Mutating a minibinder against a PIN family toxin

The starting design was a helical minibinder of 67 residues, modelled with its first and third helices lying against a mostly helical surface of its target. That target was the PIN family toxin component of a toxin-antitoxin system from a Chlorobiales bacterium. Every statement about binding here rests on computed assessments of predicted structures, with nothing measured.

Target sequence: MKNYQIVVDTNVVISGVRSKDGASALLLERIGQANFTLNISIQLFLEYEEKLHEKTNLEKDEIEKLLAFIFGHATIYESVTRRRPLLSDADDEMIAELALEAKCDAIVTYNKRHFKEIEKFGIEVLNAKECLQQIGVIT

Starting design: MSLLKKIADVFAEFVSLILNASPEEFDEKLEEEVSEYPDTFTDEETTIIIRFFKRMFQEKQDRRLRQ

Co-folded model of the target and the binder:
């Protein structure tokens, strides 16, 4: 049975590391445990690495452990078909292209406005709490 | 088991190498690390895994240069 397919924007990962009591943290904890599948590309993985170093106080080995955990539970996309740009920000475009390639049910992000154009392709744009509600982790 | 699943299962052993090795040492260290798994992967799978990790390493280098 196919799980709920998501792509997680980097700002949700960062929020989950920086605020241990929030919806982002709970979503990260449930990777590999709940009824969803995380999809990542090599490019998204490397953006996670860069932003974890830049925007959190995690040590190098802690970042590596988190990234290995994420990679070990995700569906991995080695390359993603480039498309005519739909969005203005290149990092957002990378996430949208991955979501289209993976045929994801949702993009999970705190910047919903940035992904408004992707909704016409049948992809929901949710924050972490909405995603947790969708997959039945919280009411 | 799909090859991508096998890659995911061993990724923790390669992550530091991919993220931290210099371009000059990466190929040798990758070959050394892969040699630790002689019974896990066929020769054909080993070739594909090496190519996959080289691609990750190359993308890491490309992103560093764009920064």
């Amino acid at each position: 049975m196919k799980n709920y397919q998501i792509v997680v924007d980097t700002n949700v990962v960062i929020s989950g590391v920086r605020s241990k009591d929030g919806a982002s943290a709970l979503l990260l904890e449930r990777i590999g445990q709940a009824n969803f599948t995380l999809n990542i590309s090599i490019q998204l993985f490397l953006e996670y690495e860069e932003k974890l170093h830049e925007k959190t106080n995690l040590e190098k080995d802690e970042i590596e452990k988190l990234l290995a955990f994420i990679f070990g539970h995700a569906t991995i996309y080695e390359s993603v078909t480039r498309r005519r740009p739909l969005l203005s920000d290149a990092d957002d475009e990378m996430i949208a292209e991955l979501a289209l390639e993976a045929k994801c049910d949702a993009i999970v992000t705190y910047n919903k406005r940035h992904f408004k154009e992707i909704e016409k392709f049948g992809i929901e744009v949710l924050n972490a709490k909405e995603c947790l509600q969708q997959i039945g982790v919280i009411t | 088991m799909s090859l991508l699943k096998k890659i995911a299962d061993v990724f923790a052993e390669f992550v530091s190498l991919i993220l931290n090795a210099s371009p000059e040492e990466f190929d040798e260290k990758l070959e050394e690390e892969v040699s630790e798994y002689p019974d896990t992967f066929t020769d054909e799978e080993t070739t594909i895994i090496i190519r996959f990790f080289k691609r990750m390493f190359q993308e890491k280098q490309d992103r560093r240069l764009r920064q």

On the binder's first helix, I7 and A8 lay against target F71 and G72, and F11 sat among target F45, A68 and F71. Binder L19 touched target E49, while N20 hydrogen-bonded to target K60 and E64. From the third helix, binder F52 and M56 both met target I42 and F71, flanked by binder R55 and E59. Binder K60 and R63 formed salt bridges with target E49 and E50, respectively.

Each trial mutated the current lead, meaning the best binder so far, and was judged against it.

Trial 1 made M56V, and predicted affinity fell sharply. The methionine had reached from the third helix to target I42, F45 and F71. Valine is shorter and less suited to a helix, so it probably could not fill that hydrophobic space, although no reliable bound structure emerged to show this.

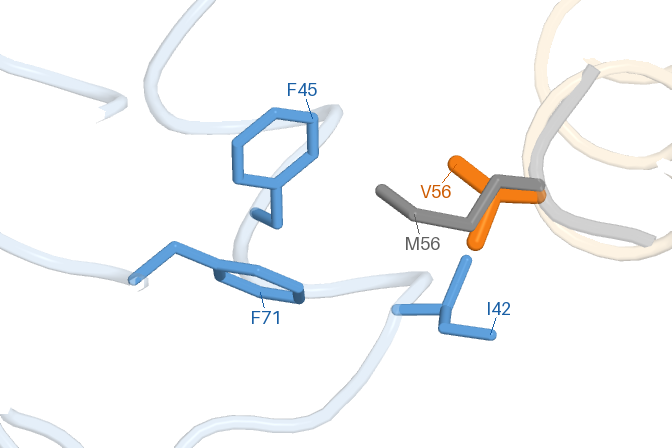
M56V beside target I42, F45 and F71, with the old side chain gray, the new one orange and target residues blue. In every panel, a dashed line is a polar contact in that particular model; the description keeps to bonds found in a majority of the models.

In trial 2, F52L/R55K made the modelled interaction much weaker. Binder F52 had covered target I42, F71, I76 and E78, and R55 had leaned on target I42 and E78. The mutant could not be placed with confidence. Loss of the broad aromatic ring is a plausible cause, but the two mutations were not separated.

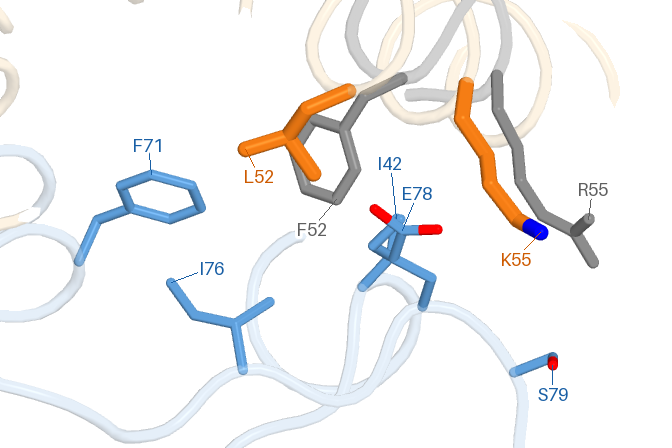
F52L/R55K with target I42, F71, I76, E78 and S79.

Trial 3 introduced F11Y/V15A on the first helix, and the modelled interface deteriorated badly. Tyrosine added a hydroxyl to a ring surrounded by nonpolar target F45, A68 and F71, while alanine trimmed a valine that had only grazed target E64. Either could have mattered, and the predicted complex was too uncertain to say which.

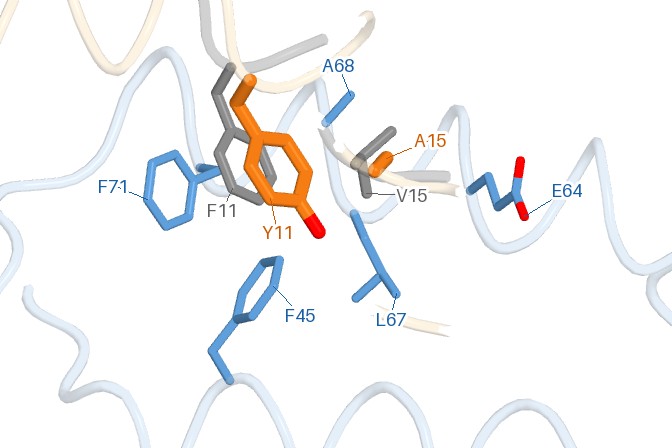
F11Y/V15A with target F45, E64, L67, A68 and F71.

With F11M/F52W in trial 4, predicted affinity fell steeply. Both binder phenylalanines touching target F71 were replaced, one by a flexible chain and the other by a larger ring. This may have spoiled the fit around that residue, though there was no dependable model of the new contacts.

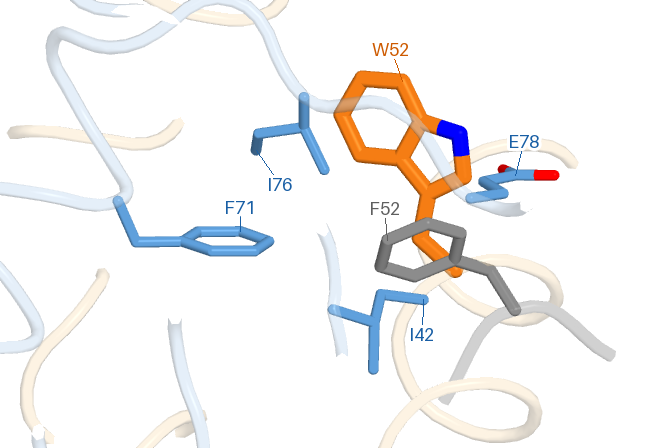
F52W, one mutation of the pair, with target I42, F71, I76 and E78.

Trial 5 combined S16R/M56Y and gave a far weaker modelled interaction. Binder S16 had scarcely reached target E64, whereas M56 lay in the middle of the hydrophobic patch. A rigid tyrosine with a polar tip may fit poorly there, but the binder's placement was uncertain and the arginine could also have contributed.

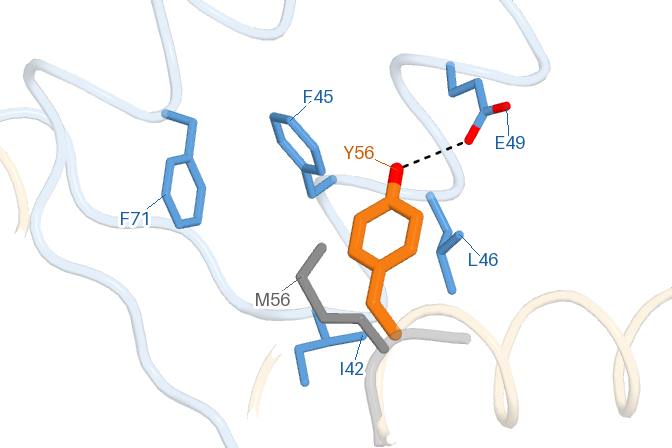
M56Y with target I42, F45, L46, E49 and F71.

R63Q was tested alone in trial 6, where the modelled interface deteriorated severely. The arginine had rested along target L46 and E47 and paired with target E50. Glutamine is shorter and neutral, so it cannot form that salt bridge. No convincing complex was predicted, which suggests that reach and positive charge matter beside these acidic residues.

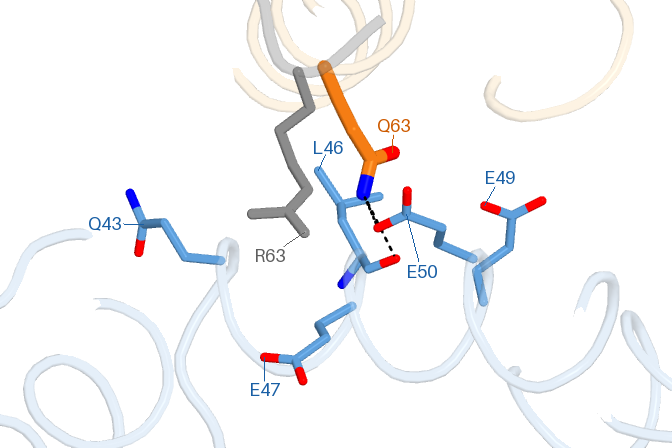
R63Q with target Q43, L46, E47, E49 and E50.

Trial 7 tried M56L, and predicted affinity fell a long way. Leucine is hydrophobic and close to methionine in size, yet it gave no reliable bound arrangement. Together with the valine result, this suggests that the space between target I42, F45 and F71 suits a long, unbranched side chain.

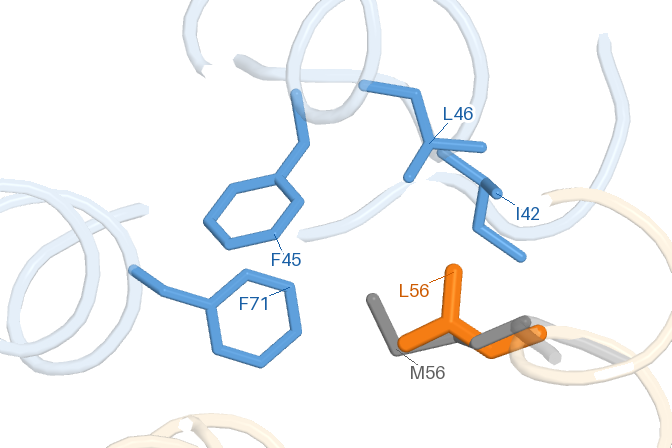
M56L with target I42, F45, L46 and F71.

After S16N/K60R in trial 8, the modelled interaction got weaker. Binder N16 gained a hydrogen bond to target E64, and R60 kept the lysine's contact with target L46 and salt bridge to E49. Among other shifts, however, binder A8 left target G72 and binder F11 left target F45. The added polar contact may not have made up for looser packing on the hydrophobic patch.

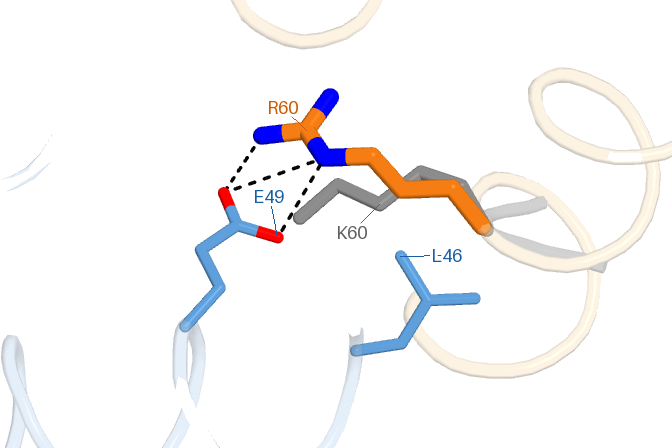
K60R with target L46 and E49.

Trial 9 made F11W/E59M, and the modelled interface deteriorated greatly. Binder W11 kept target A68 and F71 but exchanged F45 for G72, which binder A8 no longer touched. Binder M59 stayed against target I42 and Q43 but lost L46. New contacts appeared elsewhere without rescuing the design, perhaps because the bulky indole had shifted the first helix.

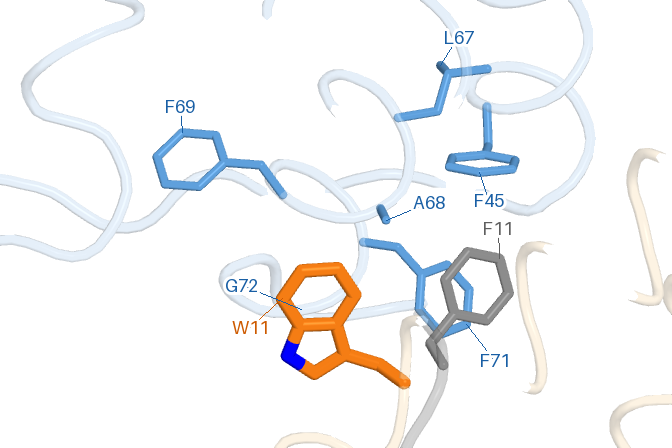
F11W with target F45, L67, A68, F69, F71 and G72.

F52W by itself, in trial 10, brought a large fall in predicted affinity. The binder could not be positioned reliably, so this mutation was disruptive even without F11M. The site formed by target I42, F71, I76 and E78 seems to fit a phenyl ring better than a larger indole.

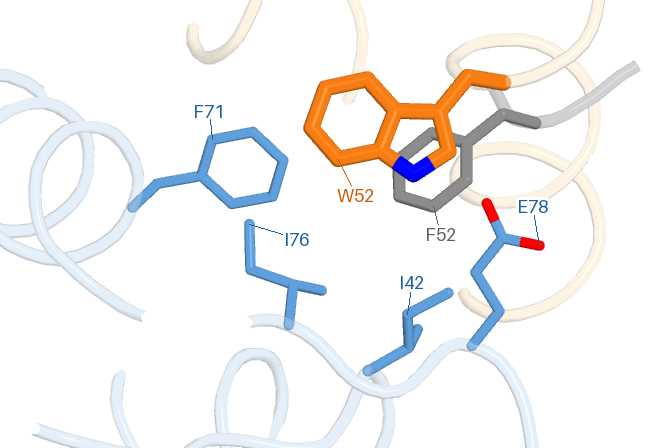
F52W with target I42, F71, I76 and E78.

Trial 11 paired F11Y/E59T, and the modelled interaction became weaker. Like tryptophan, Y11 touched target G72 in place of F45, and binder A8 lost its contact with that glycine. Binder T59 retained target I42 and L46 but not Q43. The repeated pattern suggests that enlarging residue 11 moves it out of its seat, though the threonine may share responsibility.

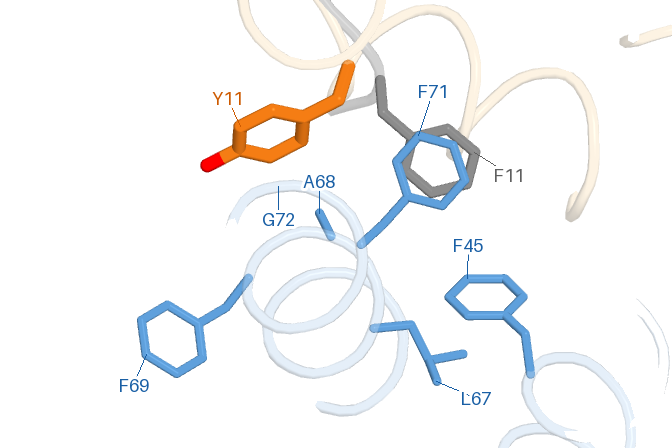
F11Y with target F45, L67, A68, F69, F71 and G72.

Trial 12 introduced M1N/L19F, and predicted affinity rose. Where L19 on the first helix had met only target E49, F19 spread across target F45, L46, E49 and L67. Binder E59 and R63 also gained hydrogen bonds to target Q43, although binder F52 lost target I76. Residue 1, in a loop, made no lasting contact in either form, so wider hydrophobic coverage by F19 is the likelier explanation, though it was not tested alone. This variant replaced the starting design as the current lead.

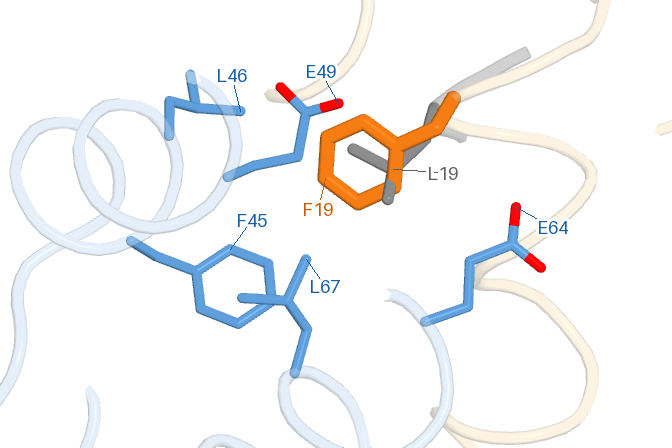
L19F with target F45, L46, E49, E64 and L67.

When trial 13 added A8R/K60R, the modelled interface deteriorated. In the current lead, binder A8 touched target F71 and G72. R8 gave up the F71 contact and hydrogen-bonded to the backbone of target A74. Binder R60 made a salt bridge to target E49 that the lysine no longer formed, while binder F19 traded target L46 for E64. Losing the close fit against target F71 may have outweighed the polar gains.

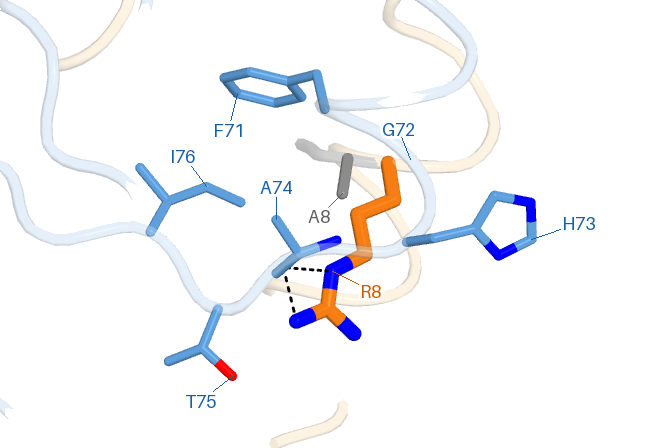
A8R with target F71, G72, H73, A74, T75 and I76.

In trial 14, R55K/K60R made the modelled interaction stronger. Binder R55 had by then only brushed target E78 and S79, whereas K55 settled against target I42 and E78. Binder R60 kept target L46, lay along E49 and restored the salt bridge to it. Binder F52 regained target I76, and F19 again traded target L46 for E64. The third helix appeared better seated, but each mutation had also occurred in unsuccessful pairs, so neither can take sole credit. Both were carried into the current lead.

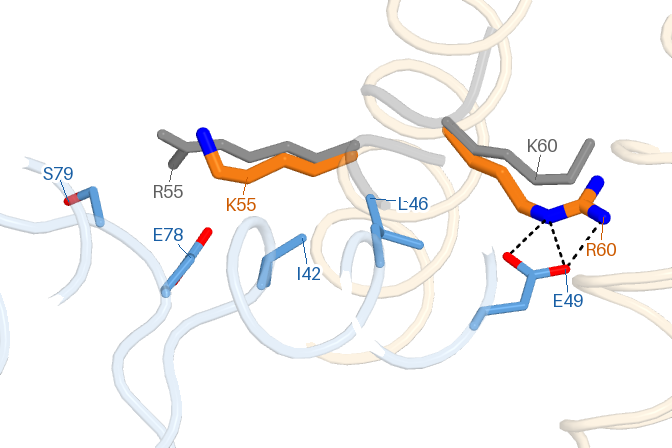
R55K/K60R with target I42, L46, E49, E78 and S79.

Trial 15 tested F11M alone, and predicted affinity fell sharply. Methionine held on to target F71 but lost F45 and A68, and binder I7 and A8 also came away from target F71. The phenyl ring apparently both fills its own site and helps to seat the neighboring turn of the helix.

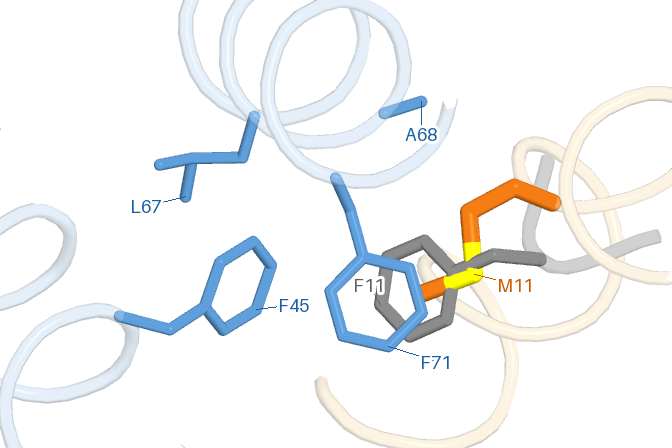
F11M with target F45, L67, A68 and F71.

With A8R/F11M in trial 16, the modelled interaction got weaker, though less drastically than with F11M alone. Binder R8 hydrogen-bonded to the backbone of target G72 and touched H73, while binder M11 reached target A68, F71 and G72. The arginine thus seemed to compensate partly in this setting, but residue 11 still missed target F45.

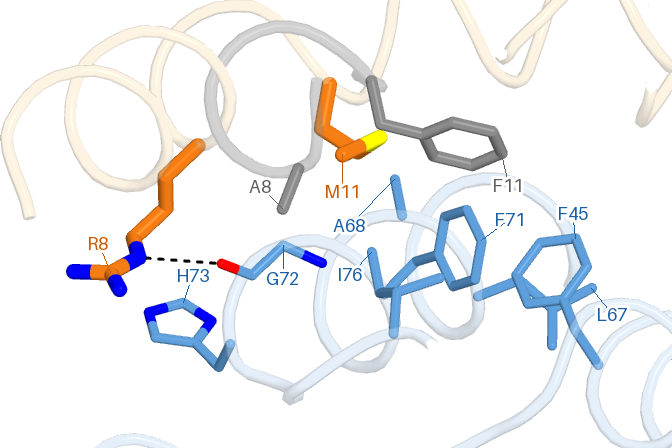
A8R/F11M with target F45, L67, A68, F71, G72, H73 and I76.

Trial 17 made F11L/N20Q, and the modelled interface deteriorated severely. Binder L11 touched only target F71, which binder I7 and A8 again lost. Binder Q20 kept the hydrogen bond to target E64 but not the one to target K60. The smaller hydrophobic side chain and the longer amide could each have loosened the first helix.

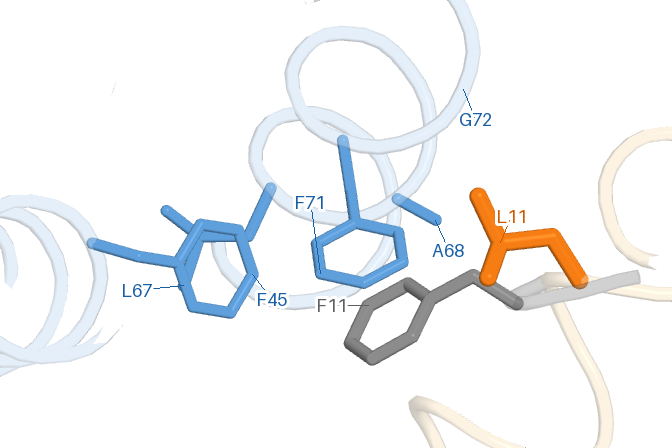
F11L with target F45, L67, A68, F71 and G72.

Trial 18 introduced P38S, and predicted affinity rose. This position lies in the binder's second helix, and neither residue made sustained contact with the target. The only new contact was a salt bridge elsewhere, between binder R64 and target E49. Removing a proline may have relaxed the helix, but the contacts do not establish a cause. The mutation was kept.

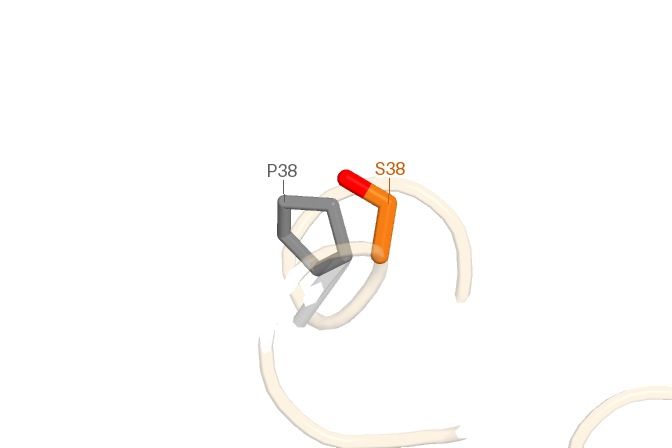
P38S, with no target residue near enough to be drawn.

The best design overall was that of trial 18, carrying M1N/L19F/P38S/R55K/K60R. Its interface was confidently modelled, and its predicted affinity was far above that of the start.

Final design: NSLLKKIADVFAEFVSLIFNASPEEFDEKLEEEVSEYSDTFTDEETTIIIRFFKKMFQERQDRRLRQ

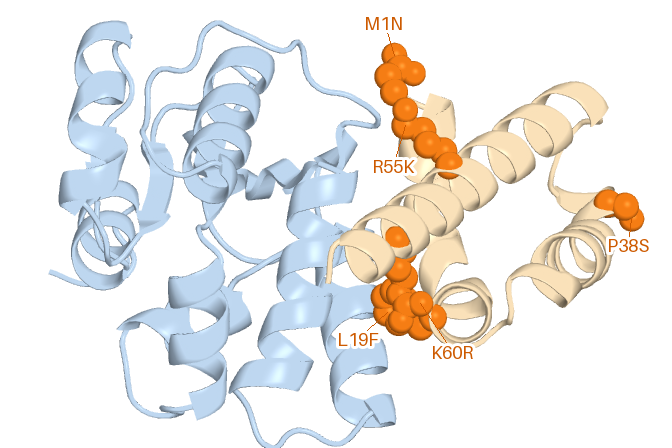
The whole final complex, with the target pale blue, the binder pale orange and side chains that differ from the start as orange spheres.

The predictions favor a binder that closely fits the hydrophobic surface around target I42, F45 and F71, using phenylalanine at binder positions 11 and 52 and methionine at 56. Phenylalanine at 19 appears to extend that coverage to target L67. Alongside F11, the preferred design kept I7 and a small A8 against target F71, with N20 hydrogen-bonding to target K60 and E64.

Around this core, the predictions favor long, positive side chains facing the target's glutamates: lysine at binder 55 beside target E78, arginines at binder 60 and 64 for target E49, and arginine at binder 63 for target E50. Binder E59 adds a hydrogen bond to target Q43, and serine is preferred to proline at binder 38. The changes to avoid, according to these models, are shrinking or enlarging the rings at 11 and 52, putting branched or aromatic side chains at 56, and removing the charge at 63.